Scientist: What surface does the binder cover on this target, a lysozyme inhibitor LprI-like N-terminal domain-containing protein from Enterobacterales?

The target is: MRRILAVILLYSSFSHSADICHNITTSDQVASCSESKKDLADEYLNKQYSALLSKVNSAYMNDEFLKQEFVKNIKVAQRDWIKFRDSNCQLYSFQIDNKSPAYQTTFNECVAKMSEARGKELAELSGNI

The starting 63-residue minibinder is: MKEEIKEIIREIEDIELLLAYIYAKLEDNEENRKIKIAIEQIFLQFRKLKEFLRELIKEEENQ

Predicted structure:
């Protein structure tokens, strides 16, 4: 019983220490948190993009021409959106010395915000199909 | 002298990271706009200061 309780407490501590965005007090934590936010938002975006393609494939399974045209248009739109995102986030970070870690940090925050919003847009599109 | 100047640049970059944290937490709205512009001006001032410090390193290397 006491040994099981000790293991549970250790897992709780590890879970808290693994959240690098929870209690930021250092510059290194700022940089690490921004990268984590970008990676999570990119994962969410990629999940929503894959779900959209899957929805189109199933909803248009009996019309191969429209299915392929819809998939093509989705891919073009996403590719163009990624180019816009990256250019926009370069503008967002423009005032920061690009040799500074703060440049990449601010860029990552911008990418995370835009990618999360885009993922919600793709989820909405999927829901309308 | 070169190494001391590099240390100052690193200290500036730590401050820039903390400012980037504040900048990211401020939503883009009318209330925060002036604060975010002030932070952007601080980034530009640090950019200019670091450019000057890097020129001093180059001058020392050429002597």
């Amino acid at each position: 019983m006491r040994r099981i309780l000790a293991v549970i407490l250790l897992y709780s501590s590890f879970s808290h220490s693994a959240d690098i965005c929870h209690n930021i007090t250092t510059s290194d934590q700022v940089a690490s948190c921004s990268e984590s936010k970008k990676d999570l938002a990119d994962e969410y975006l990629n999940k929503q993009y894959s779900a959209l393609l899957s929805k189109v494939n199933s909803a248009y399974m009996n019309d191969e021409f429209l299915k392929q045209e819809f998939v093509k248009n989705i891919k073009v739109a996403q590719r163009d959106w990624i180019k816009f995102r990256d250019s926009n986030c370069q503008l967002y970070s423009f005032q920061i010395d690009n040799k500074s870690p703060a440049y990449q940090t601010t860029f990552n925050e911008c990418v995370a915000k835009m990618s999360e919003a885009r993922g919600k847009e793709l989820a909405e599109l999927s829901g309308n199909i | 002298m070169k190494e001391e100047i590099k240390e100052i640049i690193r200290e500036i970059e730590d401050i820039e990271l903390l400012l980037a944290y504040i900048y990211a937490k401020l939503e883009d709205n009318e209330e925060n706009r002036k604060i975010k512009i002030a932070i952007e001006q601080i980034f530009l001032q640090f950019r200019k200061l670091k450019e000057f410090l890097r020129e001093l390193i180059k001058e020392e290397e050429n002597q």

Colleague: Its two helices cover a patch of target helices and loops, running from Ile24 to Val30 and from Tyr92 to Lys113. All structures and binding effects here are computed, not measured. Each round mutates the best design so far, the reference.

Scientist: Would E16D+A20V+Y23H+F43L be worth keeping?

Colleague: No, predicted binding declines. In the reference, binder Glu16 hydrogen-bonds to target Ser100, while binder Tyr23 rests on target Tyr92 and Thr106, and binder Phe43 on target Gln95 and Ile96. The variant cannot be placed reliably, so its contacts offer no explanation.

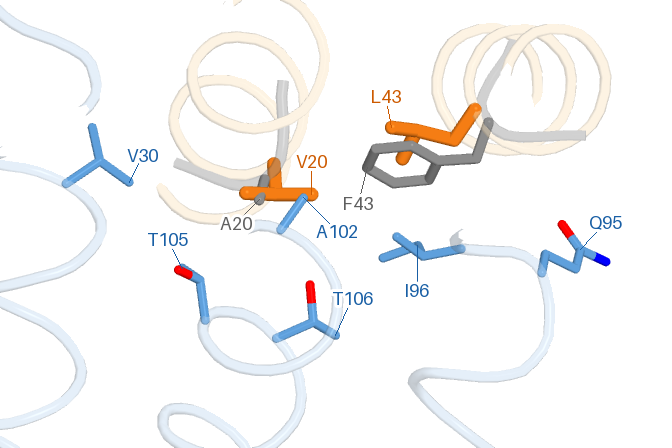
A20V and F43L near target Gln95, Ile96 and Thr105, with old side chains gray, new ones orange and target residues blue. Each close-up shows one of several predicted models, with close polar atoms joined by dashes; a bond that most other predictions lack is treated as absent in the text.

Scientist: Does L18W damage binding?

Colleague: It doesn't; predicted binding improves, and this becomes the reference. Leu18, on the binder's first helix, only grazes target Thr26, Ser27 and Val30. Tryptophan settles against them and reaches target Ile24 and Thr25, so its broad ring probably covers surface that leucine leaves open. Binder Ala20 also gains contact with target Thr105.

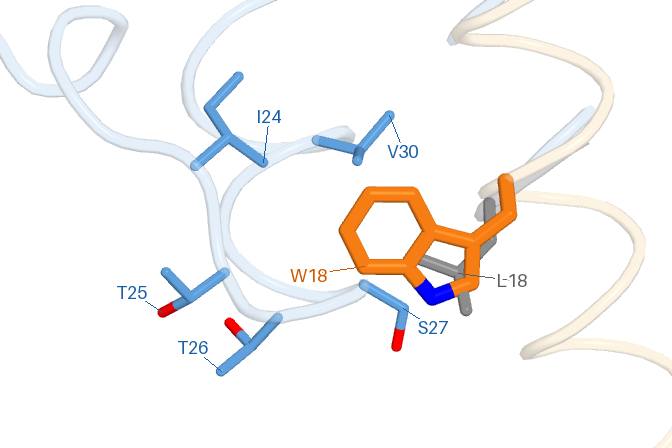
L18W beside target Ile24, Thr25, Thr26, Ser27 and Val30.

Scientist: Would you expect L17A+Y23L+F43N+L44T to destabilise the complex?

Colleague: Yes, it is predicted to be greatly destabilised. Shortening binder Leu17 loses target Pro101 and Ala102. Binder position 23 draws away from target Thr106, and positions 43 and 44 from target Gln95. Lost packing is a plausible cause, though no single mutation can be blamed.

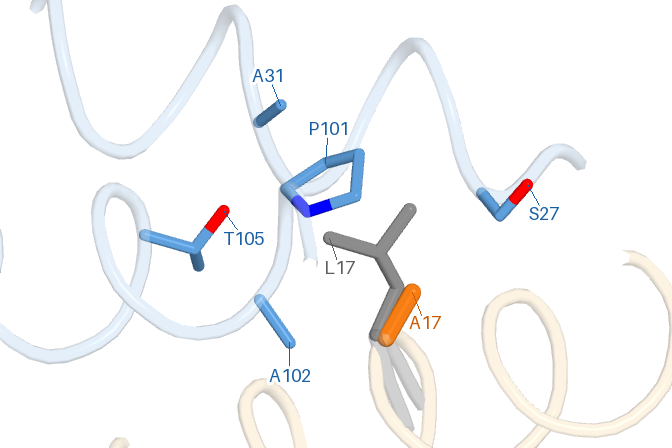
L17A beside target Ser27, Pro101 and Ala102.

Scientist: Should L17H+Y21W+L44Y+R47N bind worse than the reference?

Colleague: Yes, it is expected to bind far worse, and no dependable bound arrangement emerges. The mutations may disturb the fit of binder Leu17 against target Pro101 and Ala102, or of binder Tyr21 against target Ile24 and Val30. They also replace binder Arg47, which hydrogen-bonds to the backbone of target Phe94.

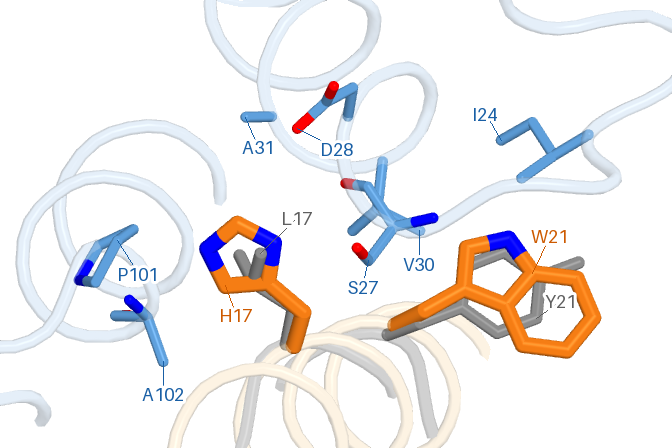
L17H and Y21W near target Ile24, Val30, Pro101 and Ala102.

Scientist: Does E13N+A20V+A24F+R47K bind less well than the reference?

Colleague: No, it is predicted to bind better, and these mutations join L18W in the reference. Binder Asn13 stays against target Ser100 and Pro101 while removing a negative charge near target Asp97. Binder Val20 extends from target Thr105 to Ala102 and Thr106, and binder Phe24 covers target Thr106 as well as Glu109. Binder Lys47 preserves arginine's contacts. Less repulsion and fuller packing probably outweigh contacts lost by binder Tyr23 and Phe43, but no single mutation can take the credit.

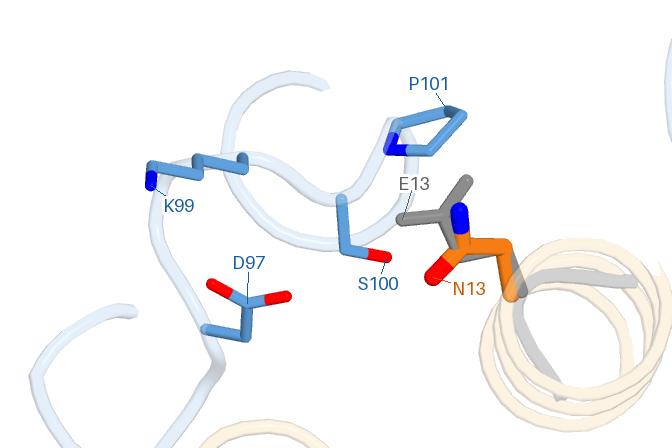
E13N beside target Asp97, Ser100 and Pro101.

Scientist: Is K25Q+F43L+K50M+E59K worth adopting?

Colleague: No, modelled binding declines. On the binder's second helix, Met50 still touches target Asp97 but cannot form lysine's salt bridge, which may explain the loss. Binder Leu43 retains target Ile96, and binder positions 25 and 59 make no lasting contact before or after.

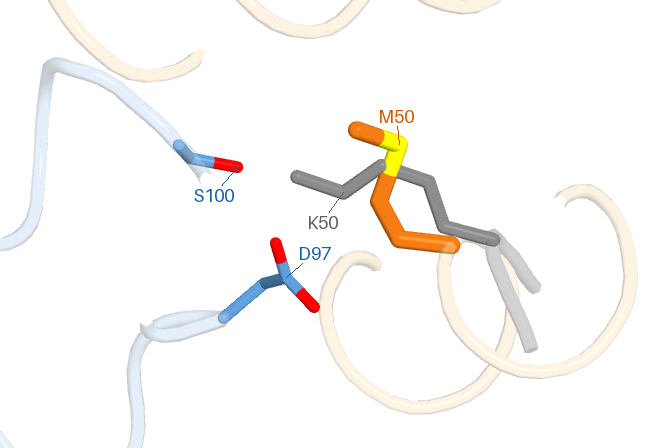
K50M beside target Asp97 and Ser100.

Scientist: Assess whether L17Y+F43N+K47N+K50Y damages binding.

Colleague: It does; predicted binding suffers badly. Binder Tyr17 adds contact with target Ala31, binder Asn43 hydrogen-bonds to target Gln95, and binder Asn47 trades the backbone of target Phe94 for those of Gln95 and Asp97. However, both lysine charges near target Asp97 disappear, along with binder Lys50's salt bridge. The new hydrogen bonds may not compensate, since polar groups must give up water to form them.

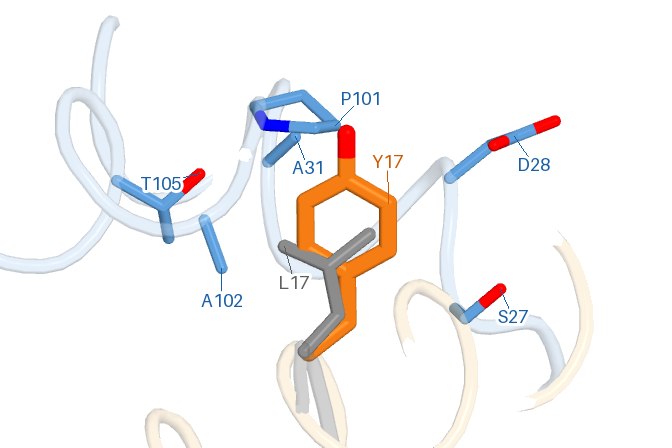
L17Y beside target Ser27, Ala31, Pro101 and Ala102.

Scientist: Would F43K destabilise the complex?

Colleague: Yes, the modelled complex is less stable. Both side chains lie against target Ile96, so the contacts alone don't explain it. A charged, flexible lysine is presumably a poorer partner for isoleucine than a hydrophobic ring.

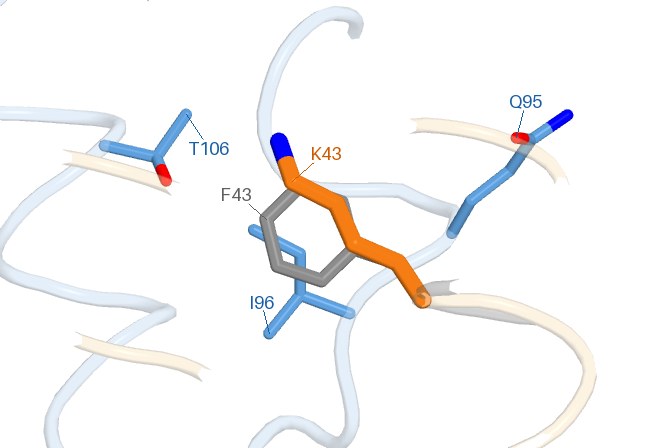
F43K near target Gln95, Ile96 and Thr106.

Scientist: Should the D14Q+L17R+Y21L+Q41Y variant bind worse than the reference?

Colleague: Yes, it is predicted to be far worse. Binder Arg17 forms a salt bridge with target Asp28 but leaves target Thr105, and its charge may sit poorly beside nonpolar target Pro101 and Ala102. Binder Leu21 loses target Ile24, binder Gln14 lacks the hydrogen bond to target Ser27, and binder Tyr41 finds no lasting partner. Binder Lys47 also loses its backbone hydrogen bond, so several losses could contribute.

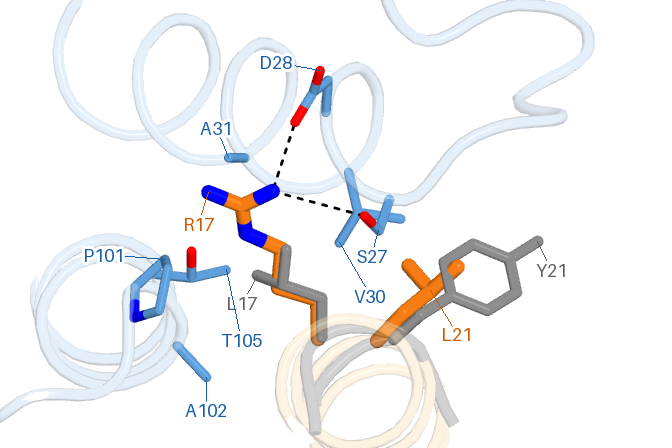
L17R and Y21L near target Asp28, Val30, Pro101 and Thr105.

Scientist: Does the E16D variant bind less well?

Colleague: Yes, less well in the predictions. Binder Glu16 hydrogen-bonds to target Ser100, whereas aspartate only brushes target Ser100 and Ala102. The charge is unchanged and the side chain is one methylene shorter, which suggests that reach matters here.

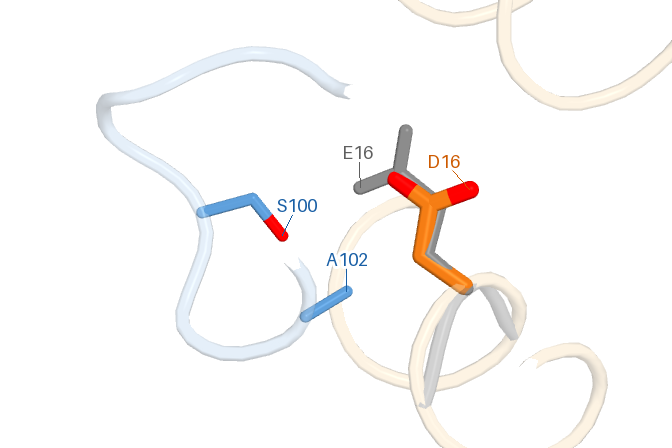
E16D beside target Ser100 and Ala102.

Scientist: Would D14Q alone be worth keeping?

Colleague: Not especially; computed binding barely changes, and the reference stays. Binder Asp14's hydrogen bond to target Ser27 gives way to a glancing contact, so that bond seems dispensable. This also suggests that the large loss with D14Q+L17R+Y21L+Q41Y comes mainly from the other mutations.

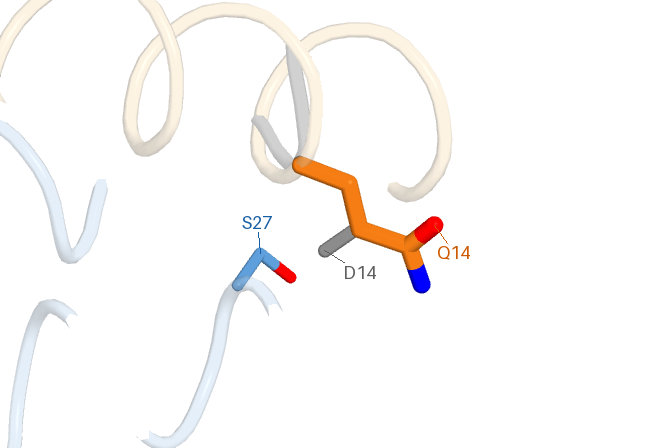
D14Q beside target Ser27.

Scientist: Does D14A+F24Y+E40S+R54K damage binding?

Colleague: It does; modelled binding falls sharply, and the contacts don't explain so large a drop. Binder Tyr24 retains target Thr106 and Glu109, binder Ser40 still skims target Gln95, and binder Lys54 keeps the salt bridge to target Asp97 while leaving target Lys99. Binder Ala14 loses the seemingly dispensable hydrogen bond, and binder Val20 loses target Thr106. Tyrosine's added hydroxyl might be awkward to bury, but that is a guess.

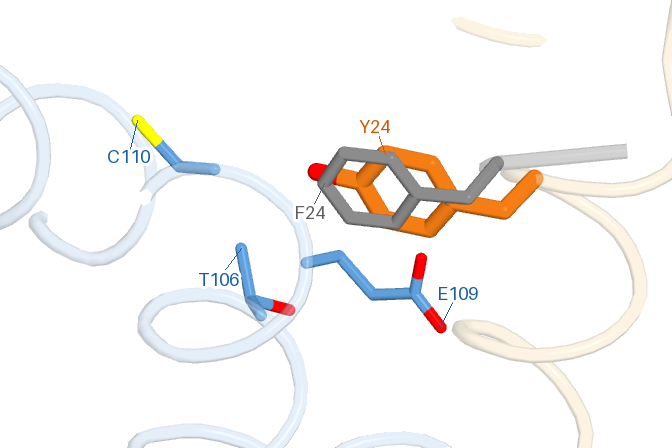
F24Y near target Thr106, Glu109 and Cys110.

Scientist: Would you expect N13R+L17K+V20L+Y21F to destabilise the complex?

Colleague: Yes, the prediction is a much less stable complex, with no trustworthy placement of the binder. In the reference, binder Leu17 and Val20 sit together against target Ala102 and Thr105. Adding a charge at one and bulk at the other could spoil that fit, although N13R and Y21F cannot be excluded.

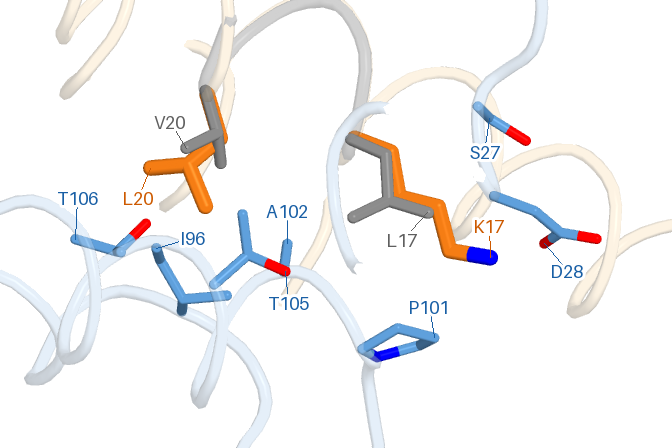
L17K and V20L, laid onto the reference's pose, near target Pro101, Ala102, Thr105 and Thr106.

Scientist: Should E40F+F43L+F46H+K58E bind worse than the reference?

Colleague: No, it is expected to bind about the same, and it isn't carried forward. Binder Phe40 gains packing against target Gln95 and Ile96, and binder Leu43 keeps target Ile96. Binder positions 46 and 58 have no lasting target partner. Meanwhile, binder Leu17 loses target Ala102 and Thr105, and binder Val20 loses target Ala102. Gains on one helix may cancel losses on the other.

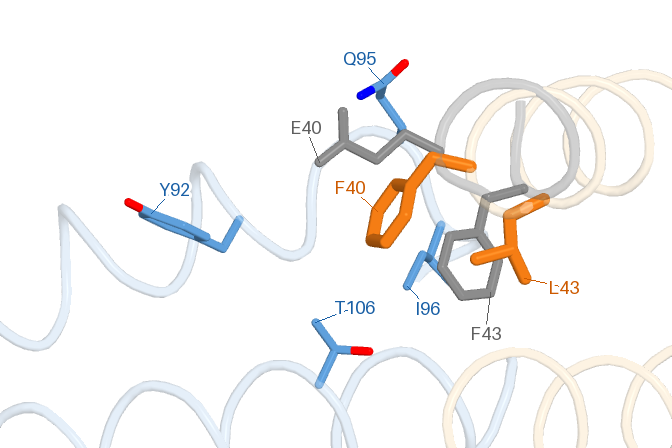
E40F and F43L near target Tyr92, Gln95 and Ile96.

Scientist: Does L17M+W18Y+L44A+R54K bind less well?

Colleague: Yes, far less well by the predictions. Binder Tyr18 holds only target Thr26 from the stretch that tryptophan covers, which is a plausible cause. Binder Met17 reaches further, to target Val30 and Ala31, without rescuing the variant. Binder Ala44 stays peripheral and binder Lys54 keeps its salt bridge, but binder Lys47 loses its hydrogen bond to target Phe94.

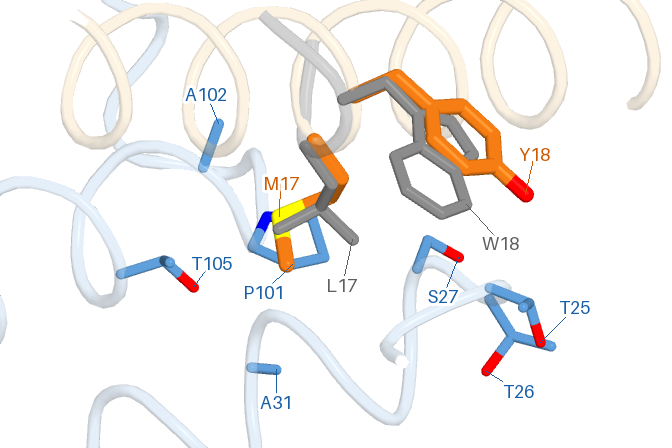
L17M and W18Y near target Thr25, Thr26, Ser27 and Pro101.

Scientist: If N13Q+F24A+E40R+L56E were adopted, would it be worth keeping?

Colleague: No, predicted binding declines. Removing binder Phe24's ring gives up target Thr106 and Glu109. Binder Val20 also loses target Thr106, and binder Lys47 its backbone hydrogen bond. These losses probably outweigh binder Arg40's new hydrogen bonds to target Gln95 and the backbone of target Tyr92. Binder Gln13 keeps asparagine's contacts, while binder position 56 makes none that persist.

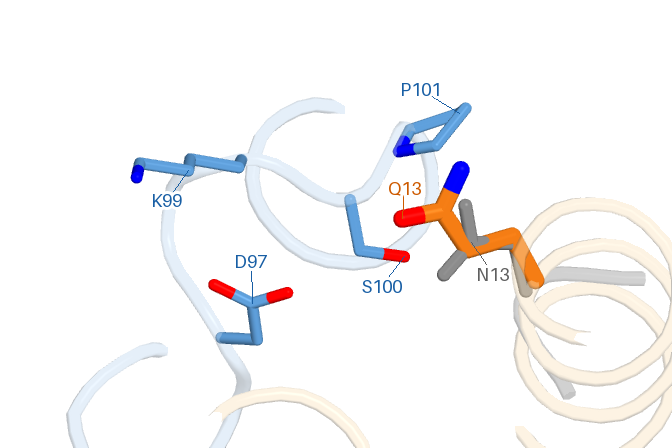
N13Q near target Asp97, Ser100 and Pro101.

Scientist: Assess whether E16P+D28Q+E40I+K50E damages binding.

Colleague: It does; computed binding suffers greatly. Binder Glu50 replaces a salt bridge to target Asp97 with a like charge, and binder Glu51 now lies near that aspartate too. In the binder's loop, Gln28 loses the salt bridge to target Lys113. Binder Pro16 loses the hydrogen bond to target Ser100 and may distort its helix. Binder Ile40's packing against target Gln95 apparently cannot offset all this.

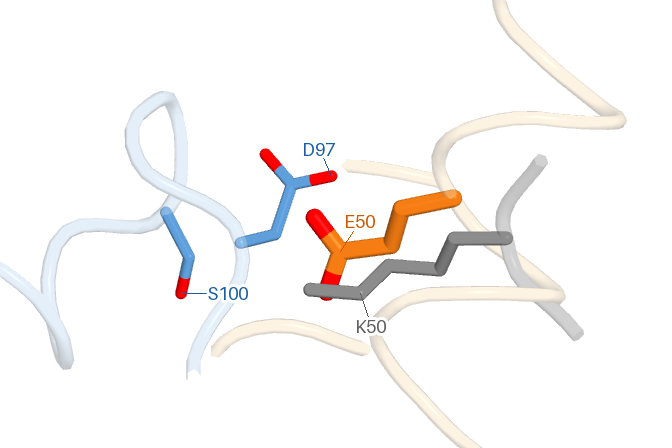
K50E beside target Asp97 and Ser100.

Scientist: Which design comes out best overall?

Colleague: It is E13N+L18W+A20V+A24F+R47K, which is predicted to bind far better than the start and has a confidently modelled interface.

Its sequence is: MKEEIKEIIREINDIELWLVYIYFKLEDNEENRKIKIAIEQIFLQFKKLKEFLRELIKEEENQ

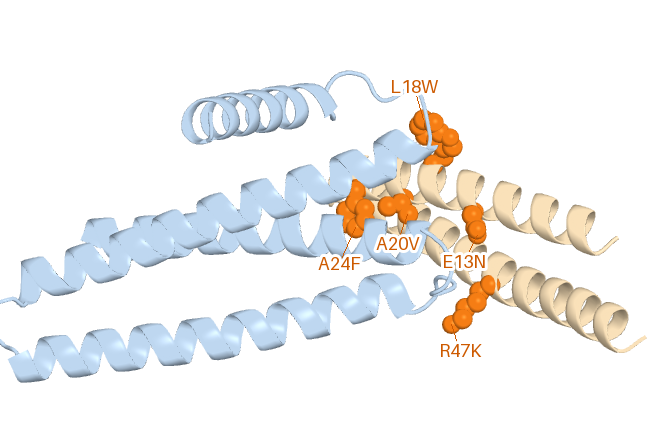
The whole final complex, with the target pale blue, the binder pale orange and side chains that differ from the start as orange spheres.

Scientist: What does this target want from a binder?

Colleague: The predictions favor a well-fitted hydrophobic face on the binder's first helix. The clearest case is Trp18, spread over target Ile24 to Ser27 and Val30. Binder Leu17, Val20, Tyr21 and Phe24 complete that face, though their evidence comes from combined mutations. Every variant that replaces binder Leu17 is predicted to bind far worse. On the binder's second helix, position 43 appears to need a nonpolar side chain against target Ile96.

Around target Asp97, the predictions favor positive charge at binder positions 47, 50 and 54, and probably a neutral residue at 13. They also favor glutamate's reach from binder position 16 to target Ser100, and possibly binder Asp28's salt bridge with target Lys113, while binder position 14 tolerates glutamine. They argue against placing acids near target Asp97, putting charges at binder positions 17 or 43, and shrinking the rings at binder positions 18 and 24.